Biochemist: The target is a Brix domain-containing protein from Microsporidia: MGFSNKLVITAKKPGKRTRQICMHIRRMLEPNVTAKLRDRNTTVKSYLDVADALELSHFVLVDARDIKIGTRPKGPTYVFNVVDYNPKYVKVGNEYYEEDPCITFTGESELKELFLSLSSRPKTFKRNLHFYFDGDLIHVRHYAILTKEEEDIKVGFHEIGPRITMRLVKKMDGFFS

The starting minibinder is: MKTLEENKKETLEKYDISSYDDAYNLQQLAMDILFKYSDKDSIELAEDILKLVQKYRLLVIRKEKGEENN

This is the structural model for those sequences.
């Protein structure tokens, strides 16, 4: 599978928190991300017939408790329970979203391959999506590296937010099955 | 005990940052340091690594697009 686009949608009847987390996950995964199509239900099944046309490598489904990530076409599907969510975030320029984020880690986990697969290899490393494996907890952090070019390059390190902490609660062998 | 400047020199000598994989490994190291440590010297080291990665990645990309390297 050479696809690199991700579908990021909410489950049915999302509350405000669920909609916010979904929006932030889309921003974290831009530009290779697709949101809900207006003429479709919010179910995995309703998107299967267009998954190839949209070049979808993963489906990300966000509900009140969980973030589910399924790898196309045959799985696996990982279910993560959202343990903590800090909504504080800042806006950065659109230029930071022209490439997929650089994926980095602290700690060890068999999940590294899943999270690496959510991003193509960016050229500039200007935006970073960091996963800290802290026992069974996974802390997700999002950063921008601000650059100014004068006589020399000056950099600033800036957390975009939000902060999400989650725990793997289930691995399904199939695609959402 | 190595000073901040000695650590920067050793890091630069170890890695060929014109290589994508070495630049990524330096990015990974810097992020790991920033997440694990809060003391001033560690933060400064990580930020200097990020500066070098950004400088080199931008210069390589500009050369590929025909931009001049100073």
């Amino acid at each position: 599978m050479g696809f690199s686009n991700k579908l990021v949608i909410t489950a049915k009847k999302p509350g405000k928190r669920t909609r916010q987390i979904c929006m932030h996950i889309r921003r974290m995964l831009e530009p290779n991300v697709t949101a809900k199509l207006r003429d479709r239900n919010t179910t995995v099944k309703s998107y299967l017939d267009v998954a190839d046309a949209l070049e979808l490598s993963h489906f990300v489904l966000v509900d009140a408790r969980d973030i589910k990530i399924g790898t196309r076409p045959k799985g696996p599907t990982y279910v993560f329970n959202v343990v903590d969510y800090n909504p504080k975030y800042v806006k950065v320029g659109n230029e930071y979203y022209e490439e997929d984020p650089c994926i980095t880690f602290t700690g060890e986990s068999e999940l590294k391959e899943l999270f690496l697969s959510l991003s193509s290899r960016p050229k500039t490393f200007k935006r970073n999506l960091h996963f800290y494996f802290d026992g069974d907890l996974i802390h997700v952090r999002h950063y921008a590296i601000l650059t100014k070019e004068e006589e020399d390059i000056k950099v600033g390190f800036h957390e975009i937010g939000p902060r999400i902490t989650m725990r793997l609660v289930k691995k399904m062998d199939g695609f959402f099955s | 005990m190595k000073t901040l400047e000695e650590n920067k020199k050793e890091t630069l000598e170890k890695y060929d940052i014109s290589s994508y994989d070495d630049a990524y490994n330096l990015q990974q190291l810097a992020m790991d340091i920033l997440f694990k440590y809060s003391d001033k010297d560690s933060i400064e080291l990580a930020e200097d690594i990020l500066k070098l990665v950004q400088k080199y990645r931008l210069l390589v990309i500009r050369k590929e697009k025909g931009e001049e390297n100073n």

All structures and outcomes here are computed, not measured.

In the binder, Gln54 hydrogen-bonds to the backbone of target Thr124 and Phe125 and touches Ile145, Thr147 and Val155. Does Q54T gain or lose affinity?

Structural biologist: Neither; predicted affinity is about unchanged, so Gln54 stays. Threonine keeps only the Thr147 contact, while binder Phe35 picks up target Thr106.

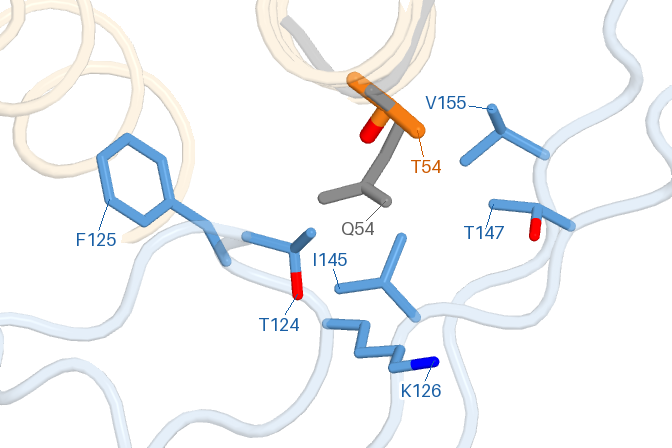
Q54T, with the old side chain gray, the new one orange, and target residues including Thr124, Phe125 and Thr147 blue. Each close-up shows one of several predicted models, with close polar atoms joined by dashes; the text follows the consensus of the predictions, so the two can differ.

Biochemist: Is Q54L, replacing that same glutamine, an improvement?

Structural biologist: No, it's a predicted step backward. Leucine rests against target Thr147 and Ile153. Threonine also loses the hydrogen bonds, so the cost may come from placing a larger nonpolar group near polar backbone.

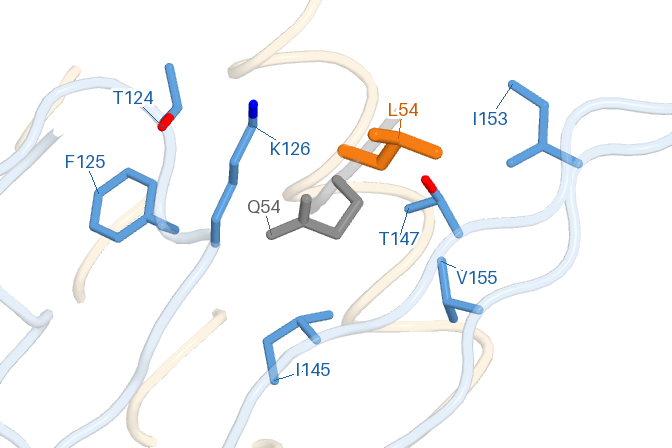
Q54L beside target Thr124, Phe125, Thr147 and Ile153.

Biochemist: Binder Gln28 touches target Thr104 and Phe105, bonding to the latter's backbone, and binder Val53 meets target Phe125. Is Q28Y with V53R a gain or a loss?

Structural biologist: Seemingly a large loss in predicted binding. Tyrosine preserves the glutamine's contacts, but arginine only grazes the target, and binder Tyr20 and Gln54 lose their hydrogen bonds to its backbone. I suspect the long, charged arginine, though neither mutation is isolated.

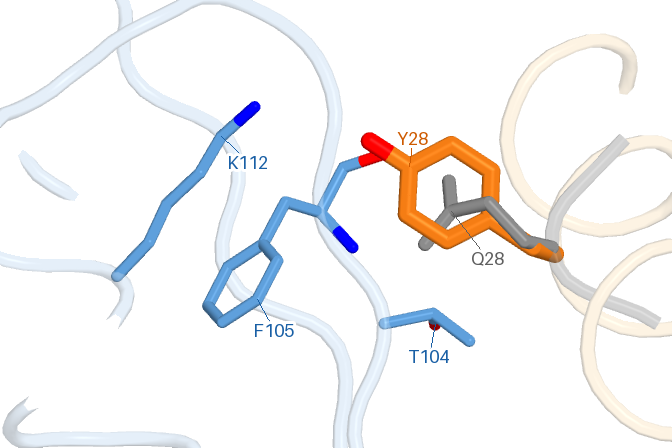
Q28Y beside target Thr104 and Phe105.

Biochemist: Binder Tyr24 lies against target Cys102 and Phe125 and hydrogen-bonds to the Ile103 backbone. Is the Y24I mutant a poorer binder?

Structural biologist: Yes, it is predicted to be poorer. Isoleucine retains only Phe125, probably because it lacks tyrosine's reach and hydroxyl.

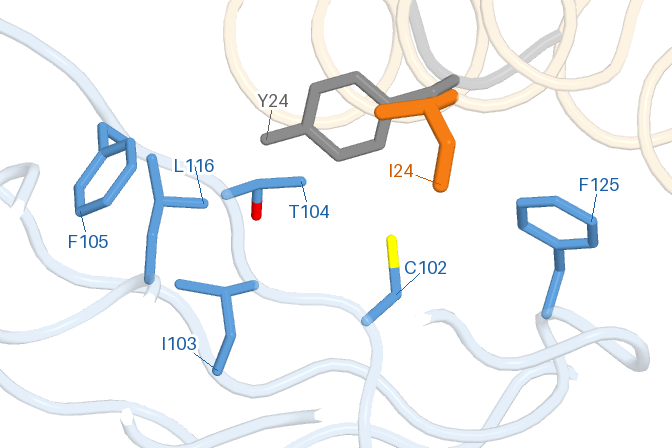
Y24I beside target Cys102, Ile103 and Phe125.

Biochemist: Binder Leu58 just brushes target Glu149 and Ile153. How would L58K change engagement?

Structural biologist: It leaves modelled engagement about unchanged and is not kept. Lysine settles against Ile153, apparently too peripheral a contact to matter much.

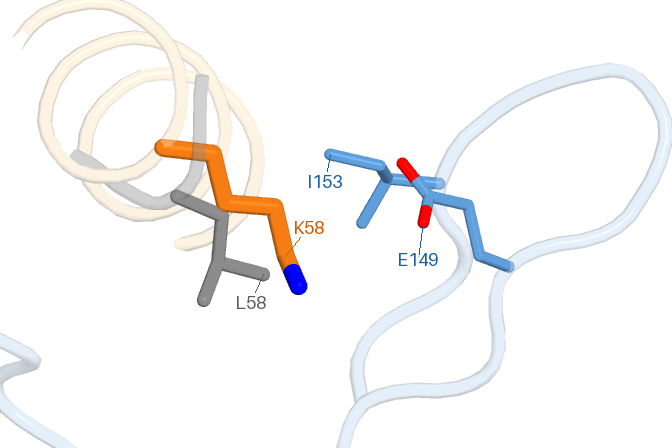
L58K beside target Glu149 and Ile153.

Biochemist: Binder Tyr20 touches target Arg121, Pro122 and Phe125, bonding to the proline's backbone. Binder Met31 sits among target Thr104, Asn128, His130, Tyr143 and Phe157. Does Y20V with M31Q gain or lose affinity?

Structural biologist: Neither, by prediction, so both are dropped. Valine gives up Pro122, while glutamine keeps methionine's neighbors and hydrogen-bonds to Asn128. The effects could cancel, or both could be small.

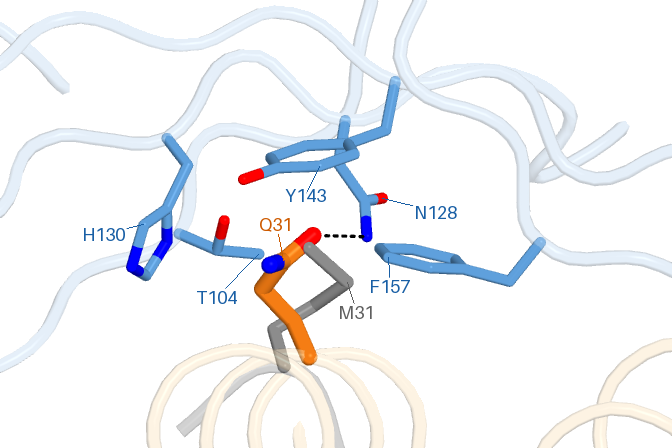
M31Q among target Thr104, Asn128, His130, Tyr143 and Phe157.

Biochemist: Binder Gln27 touches target Phe125 and hydrogen-bonds to Asn128. Is Q27I an improvement over the best design so far?

Structural biologist: No, it's a computed step backward. Isoleucine touches target Cys102 and Phe125 but cannot bond to Asn128, and binder Gln54 loses both its hydrogen bonds to the target. Nonpolar contact seems a poor substitute here.

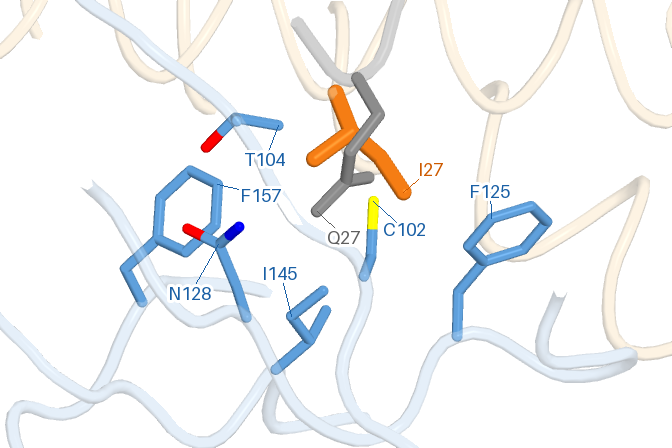
Q27I beside target Cys102, Phe125 and Asn128.

Biochemist: Binder Phe35 rests on target His130, Tyr132 and Arg141. In your view, is F35M a gain or a loss?

Structural biologist: A predicted gain, and this mutant becomes the best design so far. Methionine keeps His130 and Tyr132 and trades Arg141 for target Tyr143 and Phe157. Its flexible chain probably fits this aromatic patch better than a rigid ring.

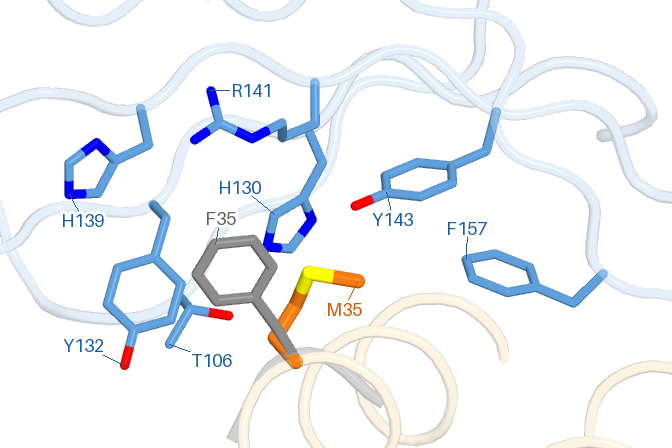
F35M among target His130, Tyr132, Arg141, Tyr143 and Phe157.

Biochemist: In that design, binder Arg57 lies along target Lys123, Thr124 and Phe125, bonding to the lysine's backbone. Does R57S make a poorer binder?

Structural biologist: No, an equivalent one in the prediction, and Arg57 stays. Serine keeps the hydrogen bond and the Thr124 contact, which may be enough.

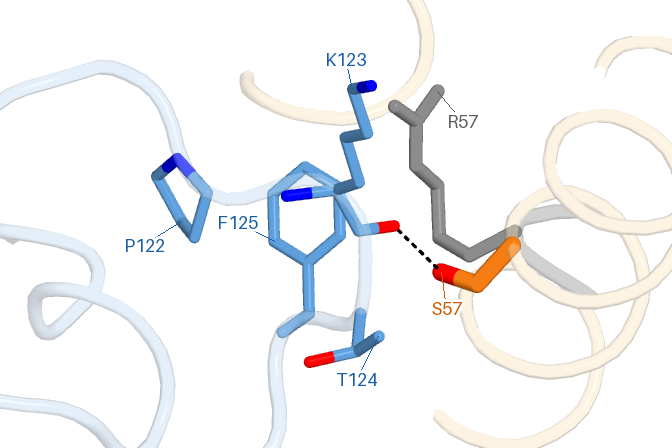
R57S beside target Lys123, Thr124 and Phe125.

Biochemist: Binder Val53 touches target Phe125, and binder Arg62 forms a salt bridge with target Glu149. How would V53M with R62L change engagement?

Structural biologist: It greatly weakens predicted engagement. Methionine still meets Phe125, but leucine has no lasting contact, and binder Leu50 and Gln54 leave target Ile145. Extra bulk at 53, the lost salt bridge, or both could be responsible.

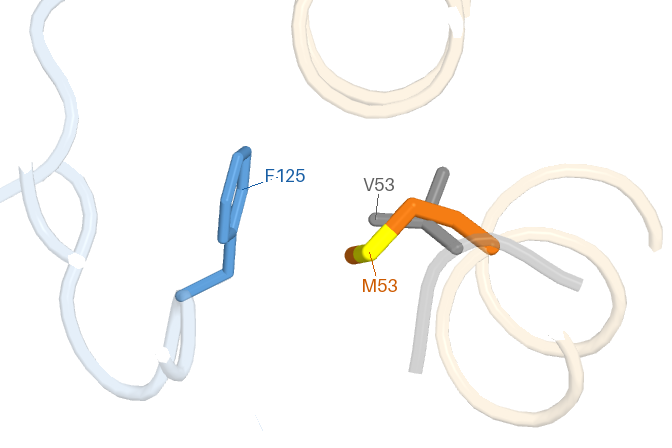
V53M beside target Phe125.

Biochemist: Binder Asp32 hydrogen-bonds to target Thr106. Tell me whether D32E gains or loses affinity.

Structural biologist: Neither; expected affinity is about the same, and Asp32 stays. Glutamate only skims target Phe105 and Thr106, suggesting that the bond contributes little.

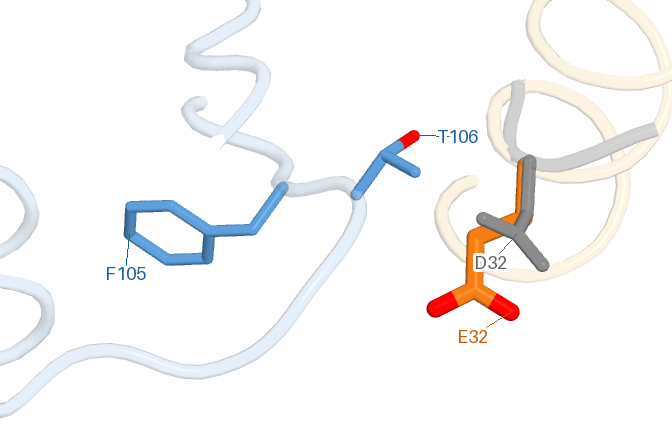
D32E beside target Phe105 and Thr106.

Biochemist: Back to binder Val53, against target Phe125. Is V53Y alone an improvement?

Structural biologist: No, it's a large predicted step backward. The binder cannot be placed reliably, so there are no contacts to interpret. Since every mutant with a larger residue here fares badly, I infer that space is tight.

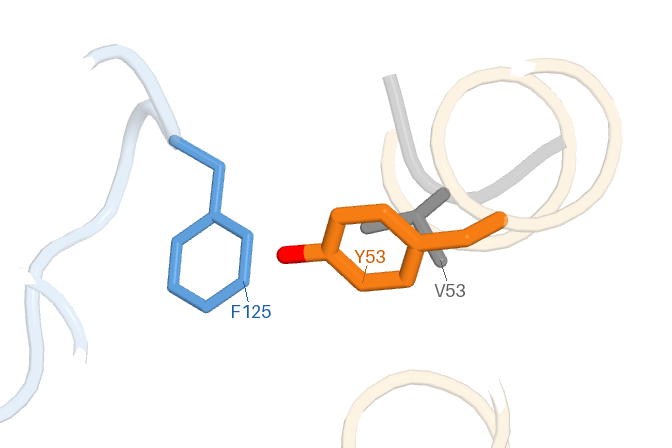
V53Y beside target Phe125.

Biochemist: Binder Ala23 touches target Phe125, and binder Ile61 touches target Thr124. Is A23V with I61E a gain or a loss?

Structural biologist: Seemingly a gain in modelled binding, and both join F35M in the best design so far. Valine stays on Phe125, glutamate makes no stable contact, and binder Gln27 gains target Cys102 amid other shifts. Valine may cover the ring more fully, but neither mutation can be credited alone.

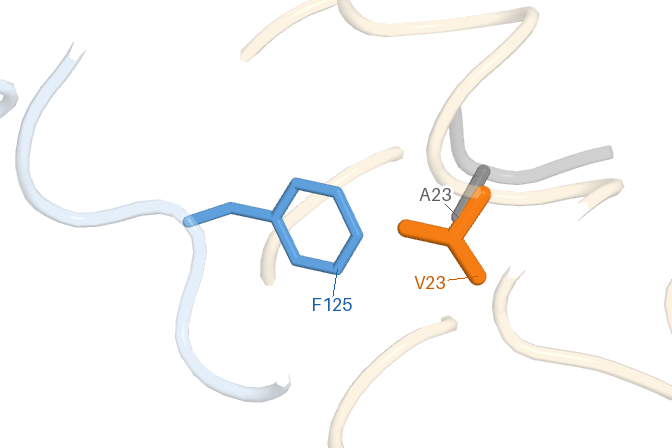
A23V beside target Phe125.

Biochemist: Binder Gln27 now touches target Cys102 and Phe125 and bonds to Asn128, while binder Tyr56 has no consistent contact. Is the mutant with Q27M and Y56H a poorer binder?

Structural biologist: Yes, poorer by prediction. Methionine touches target Cys102, Asn128 and Ile145, and histidine reaches Phe125. These contacts may not repay the lost hydrogen bond to Asn128.

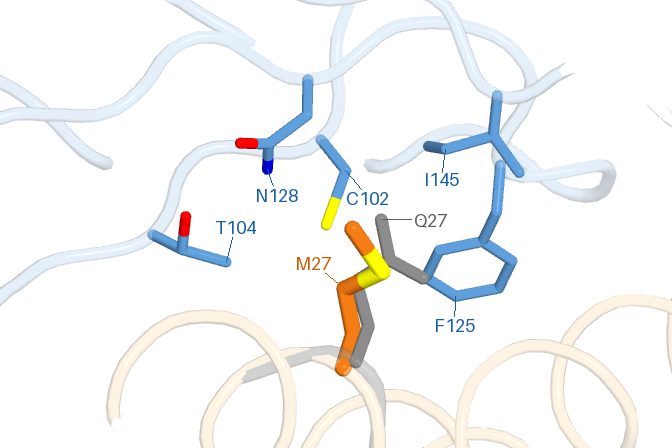
Q27M beside target Cys102, Asn128 and Ile145.

Biochemist: Binder Lys51 leans on target Val155. How would K51E, together with Q27A at that same glutamine, change engagement?

Structural biologist: It sharply weakens computed engagement, leaving no trustworthy arrangement to inspect. Alanine cannot make the bond to target Asn128, and glutamate might repel target Asp152, which pairs with the lysine in the starting design. Both explanations are conjecture.

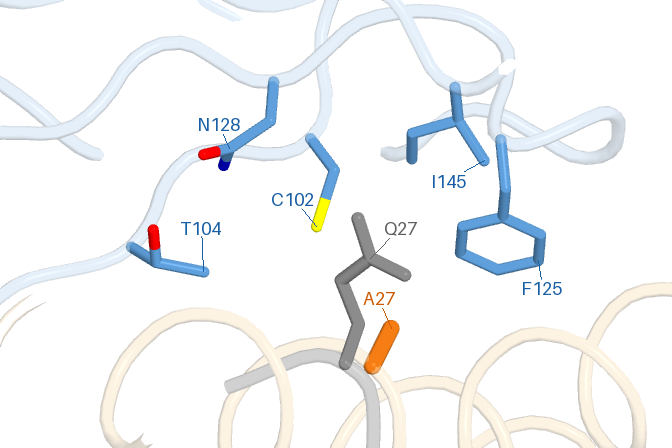
Q27A beside target Cys102, Phe125 and Asn128.

Biochemist: Does Q27M alone, replacing the partner of target Asn128, gain or lose affinity?

Structural biologist: It loses predicted affinity, even without Y56H. Methionine lies against target Phe125 and Ile145 with no hydrogen bond. Every replacement tried here lacks glutamine's amide, which is probably what this position needs.

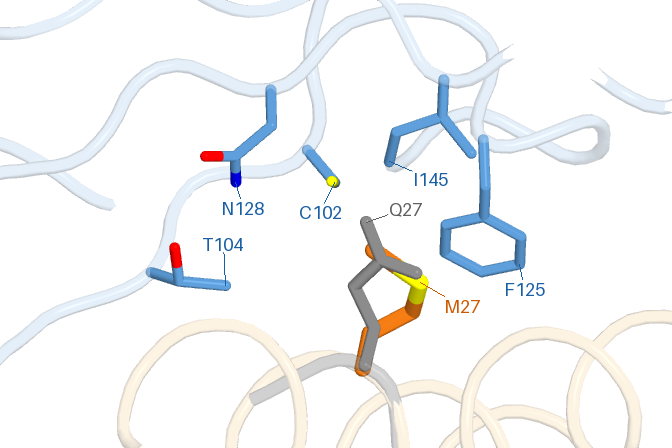
Q27M beside target Phe125, Asn128 and Ile145.

Biochemist: Which design is best overall?

Structural biologist: The one carrying A23V, F35M and I61E. It is predicted to bind far better than the start, with a confidently modelled interface: MKTLEENKKETLEKYDISSYDDVYNLQQLAMDILMKYSDKDSIELAEDILKLVQKYRLLVERKEKGEENN

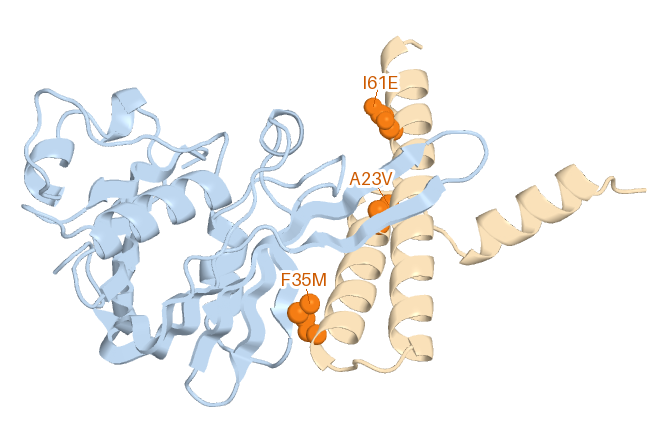
The final complex, with the target pale blue, the binder pale orange, and side chains that differ from the start as orange spheres.

Biochemist: So what does this target want from a binder?

Structural biologist: The predictions favor two helices that surround Phe125 in a target loop and extend across the neighboring strands. On the binder, that means compact nonpolar residues at 23 and 53, valine at both in the best design. Tyr24 and Gln27 combine contact with that ring and hydrogen bonds to the target's Ile103 backbone and Asn128, respectively. Flexible methionine at 35 suits the patch of target His130, Tyr132, Tyr143 and Phe157, alongside binder Met31. Binder Gln28 also bonds to a strand's backbone, though its importance is not isolated.

The predictions tolerate glutamate at binder position 32, threonine at 54, serine at 57 and lysine at 58, without rewarding them. They disfavor bulk at 53, nonpolar replacements at 27, isoleucine at 24 and leucine at 54. An acid at 51 and losing Arg62 also warrant caution, though each appears only in a double mutant.